# Side-chain chemistry at a minibinder interface with a Straboviridae HD domain-containing protein

A protein surface that mixes hydrophobic and charged groups poses two problems at once. A binder must fit the nonpolar side chains closely enough to exclude water, yet compensate any polar group that loses water in the process. The target here, an HD domain-containing protein from unclassified Straboviridae, presents such a surface, mostly on helices, to an 83-residue minibinder. All structures and binding effects described here are predicted by computation, and none is measured in the laboratory.

Target sequence: MNPLLAKALGHVEEIHKDDKYGENPYMYHINNVYRRVALGAFHVPDEILIKVCILALYHDAYEDHSNKVNLDWFAMTYGEDLKNSLLAISFNKGHETREEYYQRVEKDYYASFVKYHDAKENAFNCYVEGNTEREKYYQAIVERFENCALNVYAPT

Starting binder: MKKKKKNKTKKEKKREKKKKYFKEYYFDDNPDLKKLYKKQLEKAKKNKGGGSSKKPYKKSTKSRIIESLIEFFKENGFEDLLE

Backbone model:
């Protein structure tokens, strides 16, 4: 495994160690989103692939556990661009509307692609559970982000 | 003597949905992936038994992603989808 990906995985495993996603450990959800992102970006250059996968692993870490993610360390470790993407994808509950949040995510190269796949994974889980209303909610987010830069990147 | 009829549980229905999803949507989202995936399986079969003399070369990030997906299917008992 790439050293930065291995570092990211170990770190988010510790951050989310007590978290749950339904009946599963939270890392079940993180790993599913990561696999979607890795497969969906499979054809992009390796540097971009590694960065978007790191963001997929961390996509809930700052939102849920901001005290466990030192932003200066994150920027030094993964780059300033990924720190900005981490901040973009992290909903600031009580301080912004969902529309303000989506507009910020839409402008970020890595965050928009990760948000797209996070929404697809959540919609799939709602489908499996038979939760039609929440499935429709997530599907609207999928449709909003389907034209992000990495989704329109295609080899010719 | 009572005979018990086997019925699908809620848990079994969810597992069937997940398996169908992995079969259809992973490959639908990545149309070339099935081809690369089968190529990786054939390569792994040929290299079993230690034919190569030395390996200073590290596997690419993309090759490791495919191997991780193969192992994920095996761990979930979806190995029949690997054909």
């Amino acid at each position: 495994m790439n050293p930065l990906l291995a570092k990211a995985l170990g770190h988010v495993e510790e951050i989310h160690k007590d978290d749950k996603y339904g009946e599963n450990p939270y890392m079940y959800h993180i790993n599913n989103v990561y696999r979607r992102v890795a497969l969906g970006a499979f054809h992009v250059p390796d540097e971009i692939l590694i960065k978007v996968c790191i963001l997929a692993l961390y996509h809930d870490a700052y939102e849920d556990h901001s005290n466990k993610v030192n932003l200066d360390w994150f920027a030094m470790t993964y780059g300033e661009d990924l720190k900005n993407s981490l901040l973009a994808i992290s909903f600031n509950k009580g301080h912004e509307t969902r529309e303000e949040y989506y507009q910020r995510v839409e402008k970020d190269y890595y965050a928009s692609f990760v948000k797209y796949h996070d929404a697809k994974e959540n919609a799939f889980n709602c489908y499996v559970e038979g939760n039609t209303e929440r499935e429709k909610y997530y599907q609207a987010i999928v449709e909003r982000f389907e034209n992000c830069a990495l989704n329109v990147y295609a080899p010719t | 003597m009572k005979k018990k009829k086997k019925n699908k549980t809620k848990k079994e229905k969810k597992r069937e949905k997940k398996k169908k999803y992995f079969k259809e949507y992973y490959f639908d989202d990545n149309p070339d992936l099935k081809k690369l995936y089968k190529k990786q399986l054939e390569k792994a079969k040929k290299n079993k038994g230690g034919g190569s003399s030395k390996k200073p070369y590290k596997k690419s990030t993309k090759s490791r992603i495919i191997e991780s997906l193969i192992e994920f299917f095996k761990e979930n008992g979806f190995e029949d989808l690997l054909e």

Each design is made from the baseline, the best binder so far, and compared with it. Target residues are identified as such; all others belong to the binder.

## Design 1: Y26V and I65Y

Tyr26, in helix 1, rests against target Leu39, and Ile65, in helix 3, against target Ala38 and Leu49. With Y26V and I65Y, predicted affinity declines from the baseline. No reliable binding geometry emerges. Valine may fall short of its partner, or tyrosine may crowd an aliphatic patch, but the effects cannot be separated.

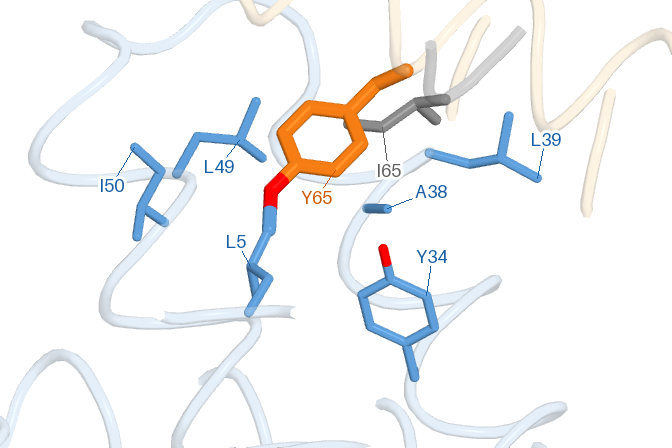
I65Y near target Ala38, Leu39 and Leu49, with the old side chain gray, the new one orange and target residues blue. Only one of the repeated predictions is pictured each time, with dashes for its possible hydrogen bonds; only those that persist from model to model count as bonds in the text.

## Design 2: K17R, Y21F and D32E

Lys17 hydrogen-bonds to the backbone of target Tyr127, Tyr21 hydrogen-bonds to target Arg36 and touches target Phe124, and Asp32 has no steady partner. The binder with K17R, Y21F and D32E is a weaker predicted hit than the baseline. Its placement is uncertain. One plausible cost is that phenylalanine lacks tyrosine's hydrogen-bonding hydroxyl.

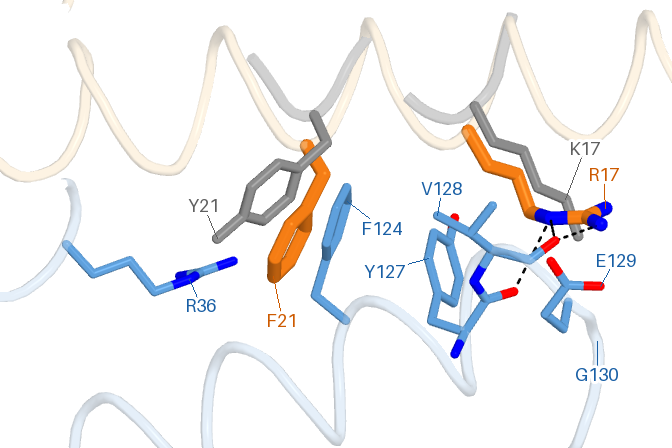
K17R and Y21F near target Arg36, Phe124, Tyr127 and Val128.

## Design 3: D32E, K62L and F72W

Asp32 lacks a lasting contact, Lys62 hydrogen-bonds to the target backbone at Phe42 and Val44, and Phe72 lies against target Arg35. When introduced together, D32E, K62L and F72W are predicted to impair binding. The complex is poorly defined. Leucine's side chain cannot donate hydrogen bonds, which may matter, as may the bulk of tryptophan.

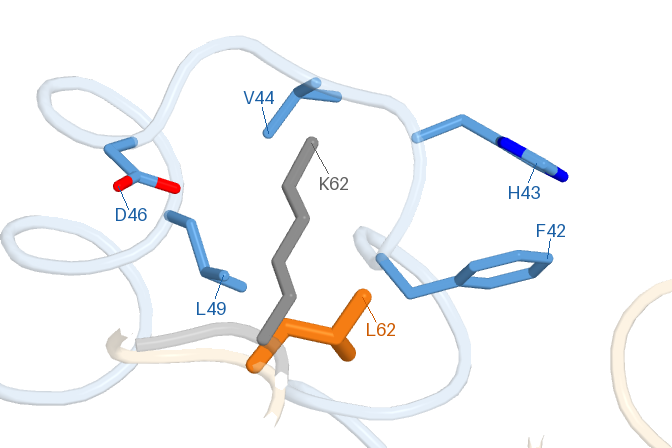
K62L near target Phe42, Val44 and Leu49.

## Design 4: K18I and F72Q

Lys18 hydrogen-bonds to target Tyr28 and touches target Phe124, while Phe72 meets target Arg35. Computed affinity falls below the baseline with K18I and F72Q. The new contacts cannot be assigned, but losing lysine's reach or phenylalanine's flat face could loosen the fit.

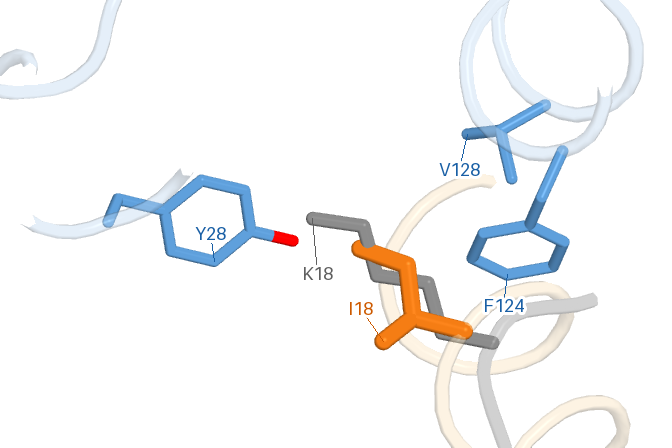
K18I near target Tyr28, Phe124 and Val128.

## Design 5: Y21L and D29H

Tyr21 spans target Arg36 and Phe124, whereas Asp29 makes no consistent contact. Y21L with D29H gives a weaker predicted binder than the baseline. No dependable arrangement is found. Leucine offers neither ring nor hydroxyl, making the interface change the likelier cause.

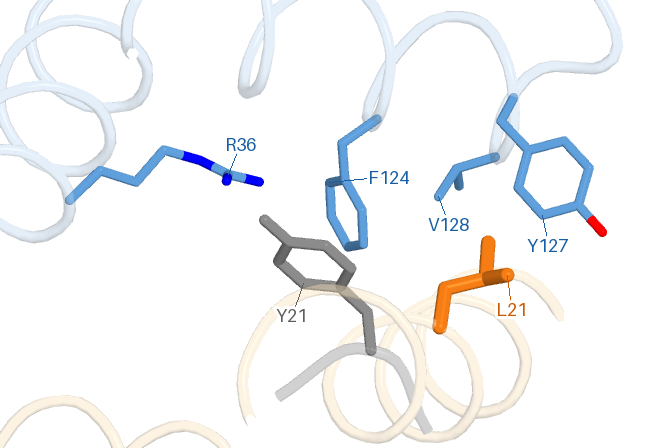
Y21L near target Arg36, Phe124 and Tyr127.

## Design 6: Y21W and T61S

Tyr21 bonds to target Arg36, and Thr61 only grazes target Asn2, Leu49 and Ile50. Introducing Y21W and T61S impairs modelled binding. The binder's position is again unresolved. Tryptophan retains a ring system, so aromatic character alone may be insufficient here, although the serine could also contribute.

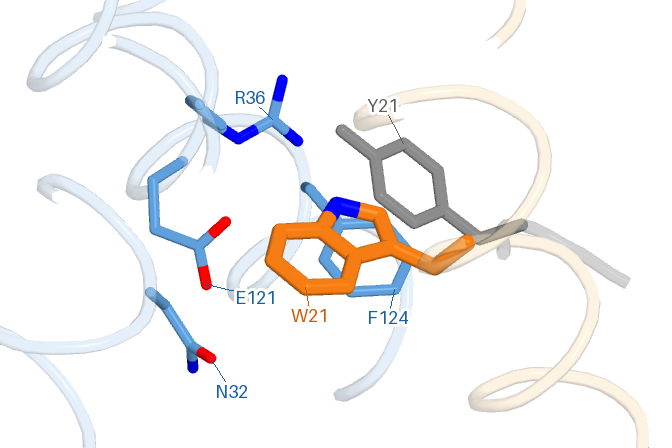
Y21W, laid onto the earlier design's pose, near target Arg36, Glu121 and Phe124.

## Design 7: I65V, I66V and F72L

Ile65 touches target Ala38 and Leu49, Ile66 target Phe42, and Phe72 target Arg35. With I65V, I66V and F72L, predicted affinity shows no real departure from the baseline, which is retained.

Both valines meet target Phe42, Val65 keeps target Ala38, and Leu72 keeps target Arg35, while Thr61 settles against target Leu49. Helix 3 apparently tolerates smaller side chains that remain hydrophobic at these positions.

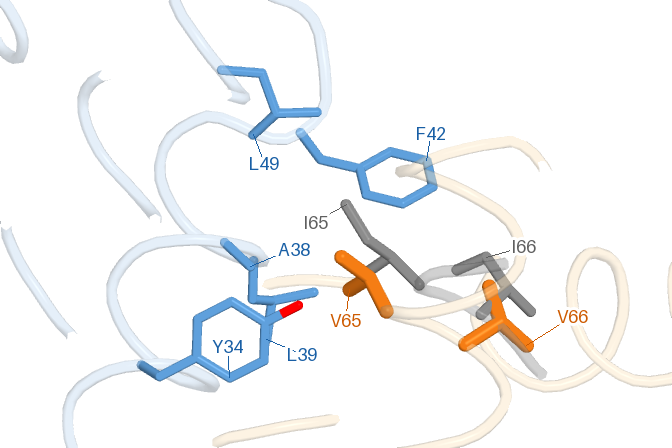
I65V and I66V near target Ala38, Phe42 and Leu49.

## Design 8: K14E and K59R

Lys14 touches target Val128 and forms a salt bridge with target Glu129; Lys59, in a loop, has no regular partner. The binder with K14E and K59R is a stronger predicted hit and becomes the baseline.

Glu14 keeps the valine contact without the salt bridge, and Lys18 loses its bond to target Tyr28. Tyr25 now meets target Arg36 and Lys120, and Thr61 meets target Leu49. The added packing may outweigh the lost polar contacts, but neither change can be credited alone.

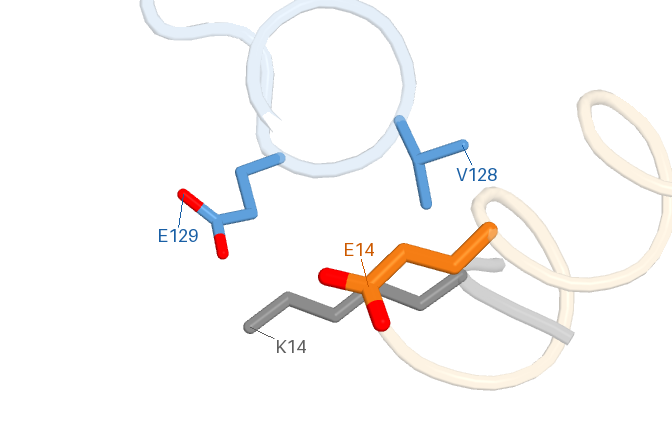
K14E near target Val128 and Glu129.

## Design 9: D32E and K43I

In helix 2, Asp32 brushes target His43 and Lys43 has no stable target contact. Together, D32E and K43I are predicted to impair binding greatly. Glu32 now rests against target His43, and Lys18 regains its bond to target Tyr28. These gains do not explain the decline.

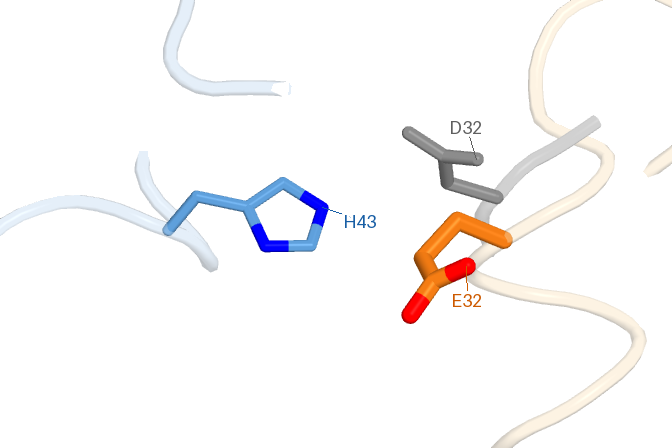
D32E beside target His43.

## Design 10: K18Y, I66K and F72Y

Lys18 lies along target Phe124 and Val128, Ile66 against target Phe42, and Phe72 against target Arg35. Predicted affinity drops sharply from the baseline with K18Y, I66K and F72Y. No trustworthy complex results. Placing a charge at the hydrophobic contact of position 66 is one possible cause among the three changes.

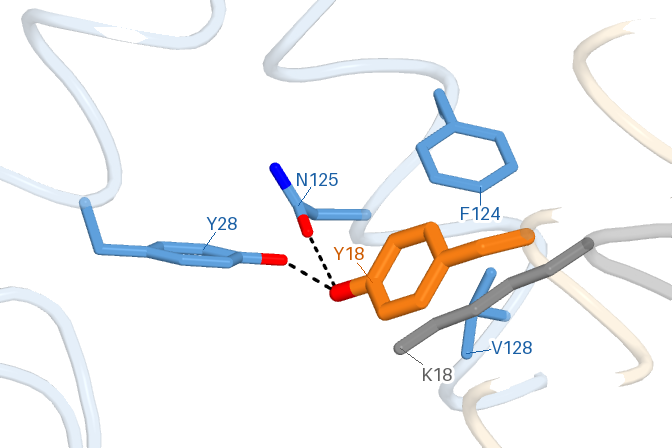
K18Y near target Tyr28, Phe124 and Val128.

## Design 11: K62L and L69A

Lys62 bonds to the backbone of target Phe42 and touches target Leu49, while Leu69 meets target Leu39. The binder with K62L and L69A is a far weaker predicted hit than the baseline. Its orientation is uncertain, but it probably suffers from losing a hydrogen-bond donor, hydrophobic bulk, or both.

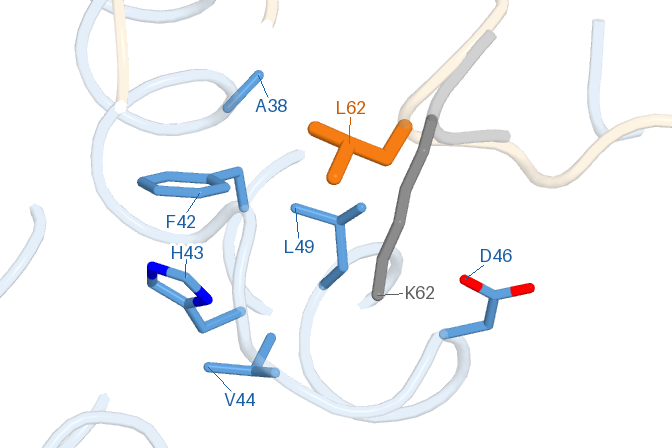
K62L near target Ala38, Phe42 and Leu49.

## Design 12: Y26L, L36M and K62Y

Tyr26 contacts target Leu39, and Leu36 and Lys62 both contact target Phe42. When introduced into the baseline, Y26L, L36M and K62Y severely impair computed binding. The binder cannot be placed with confidence. Reshaping three side chains around one hydrophobic patch may spoil the fit.

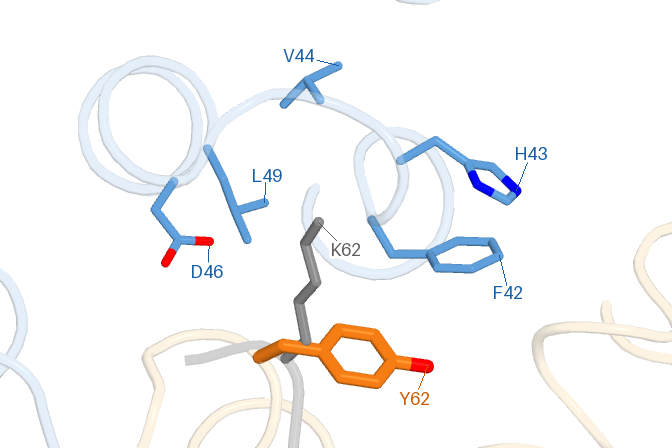
K62Y near target Phe42, His43 and Leu49.

## Design 13: E14V and K17Y

Glu14 touches target Val128, and Lys17 bonds to the target backbone at Tyr127 and Val128. With E14V and K17Y, expected affinity declines steeply from the baseline.

Both new side chains reach target Phe124, while Tyr21 and Phe22 lose it, and the backbone bonds from position 17 disappear. The new contacts, including a bond from Tyr21 to target Lys120, seem a poor exchange for the old.

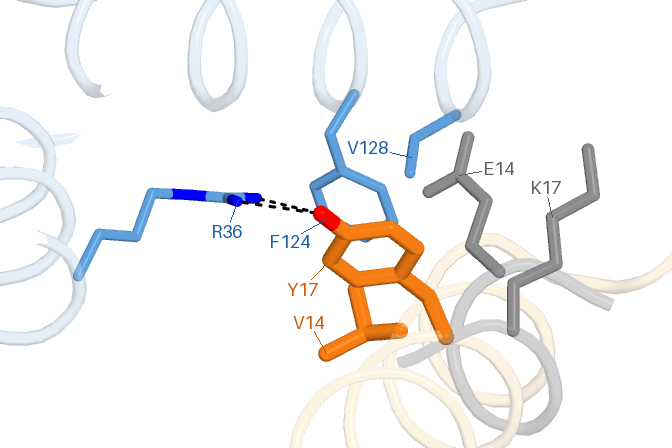
K17Y and E14V near target Arg36, Phe124 and Val128, with the old binder laid onto the new pose.

## Design 14: Y21M and L33G

Tyr21 engages target Arg36 and Phe124, and Leu33 touches target Leu39. Y21M with L33G yields a much weaker predicted binder than the baseline.

Met21 contacts target Phe124, Tyr127 and Val128 but not the arginine, Gly33 only skims target Phe42, and Lys17 loses its bond to target Tyr127. The missing hydrogen bonds may be costly, and glycine may both leave a gap and destabilize helix 2.

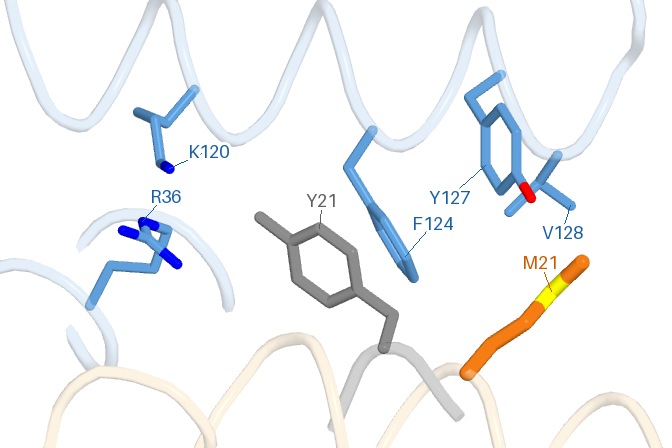
Y21M near target Arg36, Phe124, Tyr127 and Val128.

## Design 15: F22Y and K58I

Phe22 sits against target Phe124, while loop residue Lys58 has no persistent partner. Introducing F22Y and K58I greatly improves predicted binding, and both are carried forward.

Neither new side chain holds a steady target contact. Instead, Tyr21 gains a hydrogen bond to target Glu121 and Tyr25 one to the backbone of target Arg36, while some packing is lost. The benefit may be indirect, and the contacts do not reveal which change supplies it.

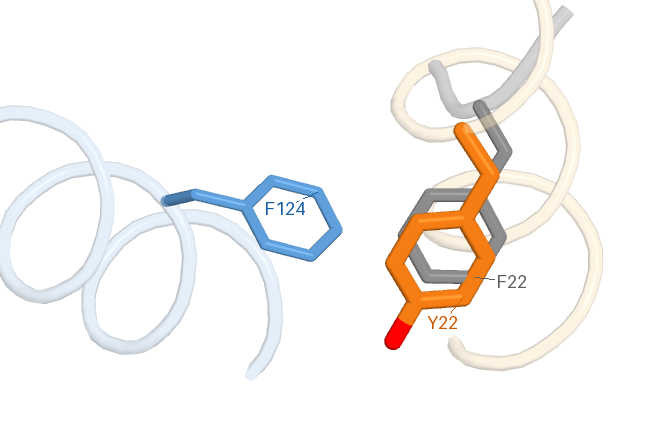
F22Y beside target Phe124.

## Design 16: K4S, Y25E and P56D

Tyr25 bonds to the target backbone at Arg36 and Gly40 and lies against target Arg36, Leu39 and His117; Lys4 and Pro56 lack steady contacts. With K4S, Y25E and P56D, predicted affinity declines from the baseline.

Only Glu25 among the new residues engages the target, through a salt bridge to its Lys120, and Tyr21 loses its bond to target Glu121. An ion pair probably cannot replace the combined packing and hydrogen bonding of tyrosine.

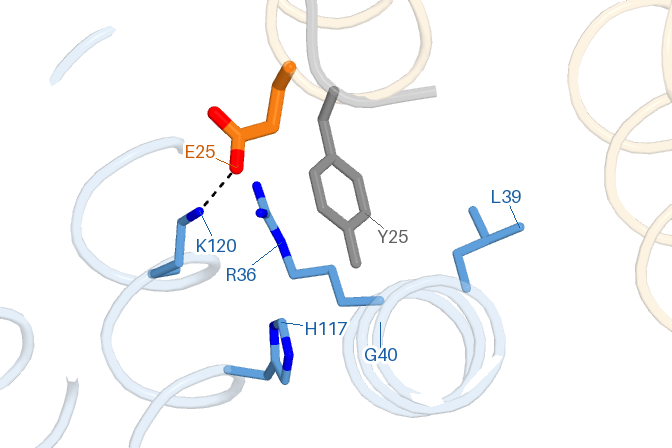
Y25E near target Arg36, Leu39, His117 and Lys120.

## Design 17: K5Y, D32E and I65A

Lys5 has no regular partner, Asp32 lightly touches target His43, and Ile65 contacts target Ala38, Phe42 and Leu49. The binder with K5Y, D32E and I65A is a stronger predicted hit and becomes the baseline.

Glu32 hydrogen-bonds to target His43 and meets target Phe42, Ala65 touches target Leu39, and Tyr5 stays unengaged. Tyr21, Tyr22 and Tyr25 gain packing, though the hydrogen bonds acquired in design 15 are lost. Since D32E also appears in three weaker designs, any benefit from its longer reach probably depends on context, perhaps the smaller residue at position 65.

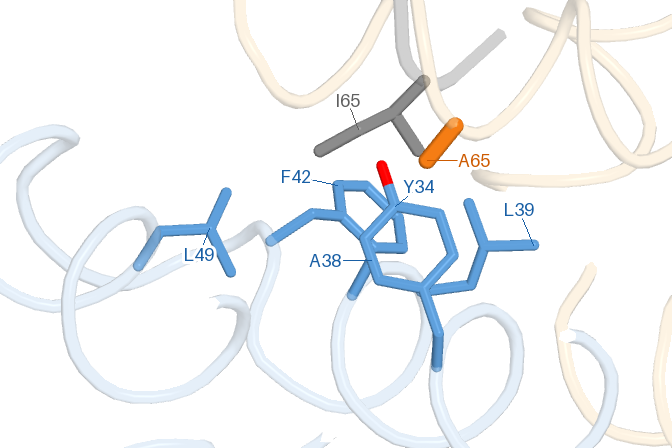
I65A near target Ala38, Leu39, Phe42 and Leu49.

## Design 18: K17G and Y25D

Lys17 bonds to the backbone of target Tyr127, and Tyr25 lies against target Arg36 and Lys120. Together, K17G and Y25D strongly impair modelled binding.

Gly17 makes no lasting contact, and Asp25 forms salt bridges with target Arg36 and Lys120. The binder shifts, with Glu14 and Lys18 leaving target Val128. Charge pairing seems unable to offset the loss of the ring and the lysine's hold.

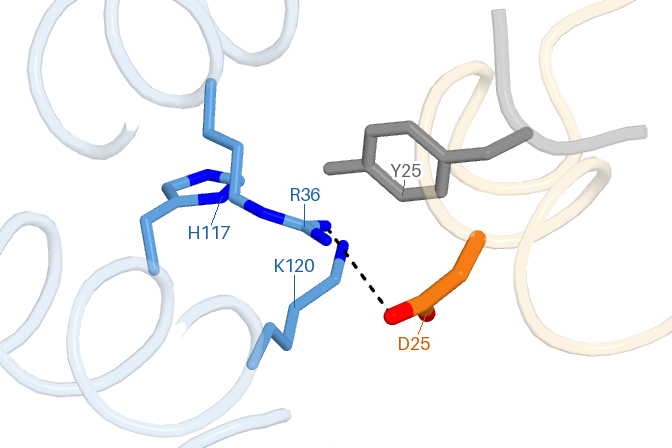
Y25D near target Arg36, His117 and Lys120.

## Design 19: E14K and S68N

Glu14 touches target Val128, and Ser68 both contacts and hydrogen-bonds to target Arg35. With E14K and S68N, predicted affinity is about level with the baseline, which stands.

Lys14 restores the salt bridge to target Glu129, and Asn68 keeps the hydrogen bond. Unless the changes offset each other, the charge at position 14 appears to matter little.

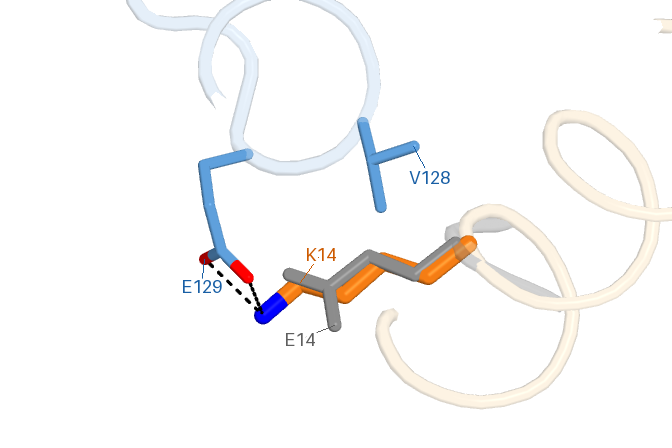
E14K near target Val128 and Glu129.

## The combined changes: K5Y, K14E, F22Y, D32E, K58I, K59R and I65A

Design 17 is the best overall, accumulating the changes of designs 8, 15 and 17. It is predicted to bind far better than the starting binder, and its interface is modelled with confidence.

Final binder: MKKKYKNKTKKEKEREKKKKYYKEYYFDDNPELKKLYKKQLEKAKKNKGGGSSKKPYIRSTKSRAIESLIEFFKENGFEDLLE

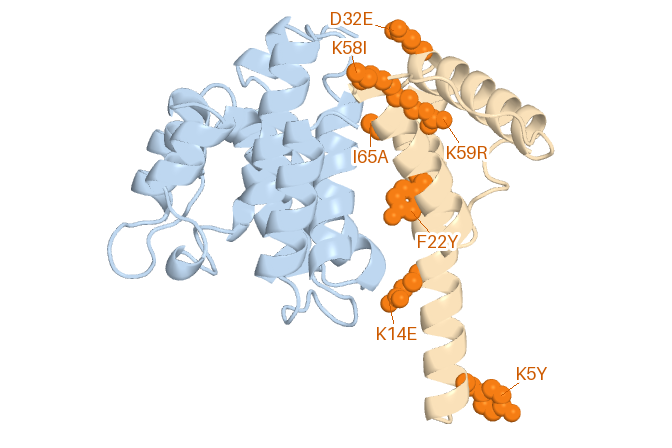
The final complex, with the target pale blue, the binder pale orange and side chains that differ from the start as orange spheres.

## What the predictions favor

Because every design combines changes, preferences at single positions remain inferences. On helix 1, the predictions favor tyrosine at 21, against target Arg36 and Phe124, and at 25, against target Arg36 and Lys120. They also favor lysine at 17 for the backbone of target Tyr127, with Lys18 and Tyr22 lying against target Phe124.

Around target Leu39 and Phe42, they favor the hydrophobic surfaces of Tyr26, Leu33, Leu36 and Leu69, together with Lys62 and a small nonpolar residue at 65. Glutamate at 32 can reach target His43 in a suitable context. Target Arg35 suits a hydrogen-bonding residue at 68 and phenylalanine or leucine at 72.

The predictions disfavor replacing Lys17, Tyr21 or Lys62, and designs with an acid at 25, glycine at 33, a large ring at 65 or lysine at 66. Above all, they favor keeping side chains that combine packing with hydrogen bonding over trading them for salt bridges.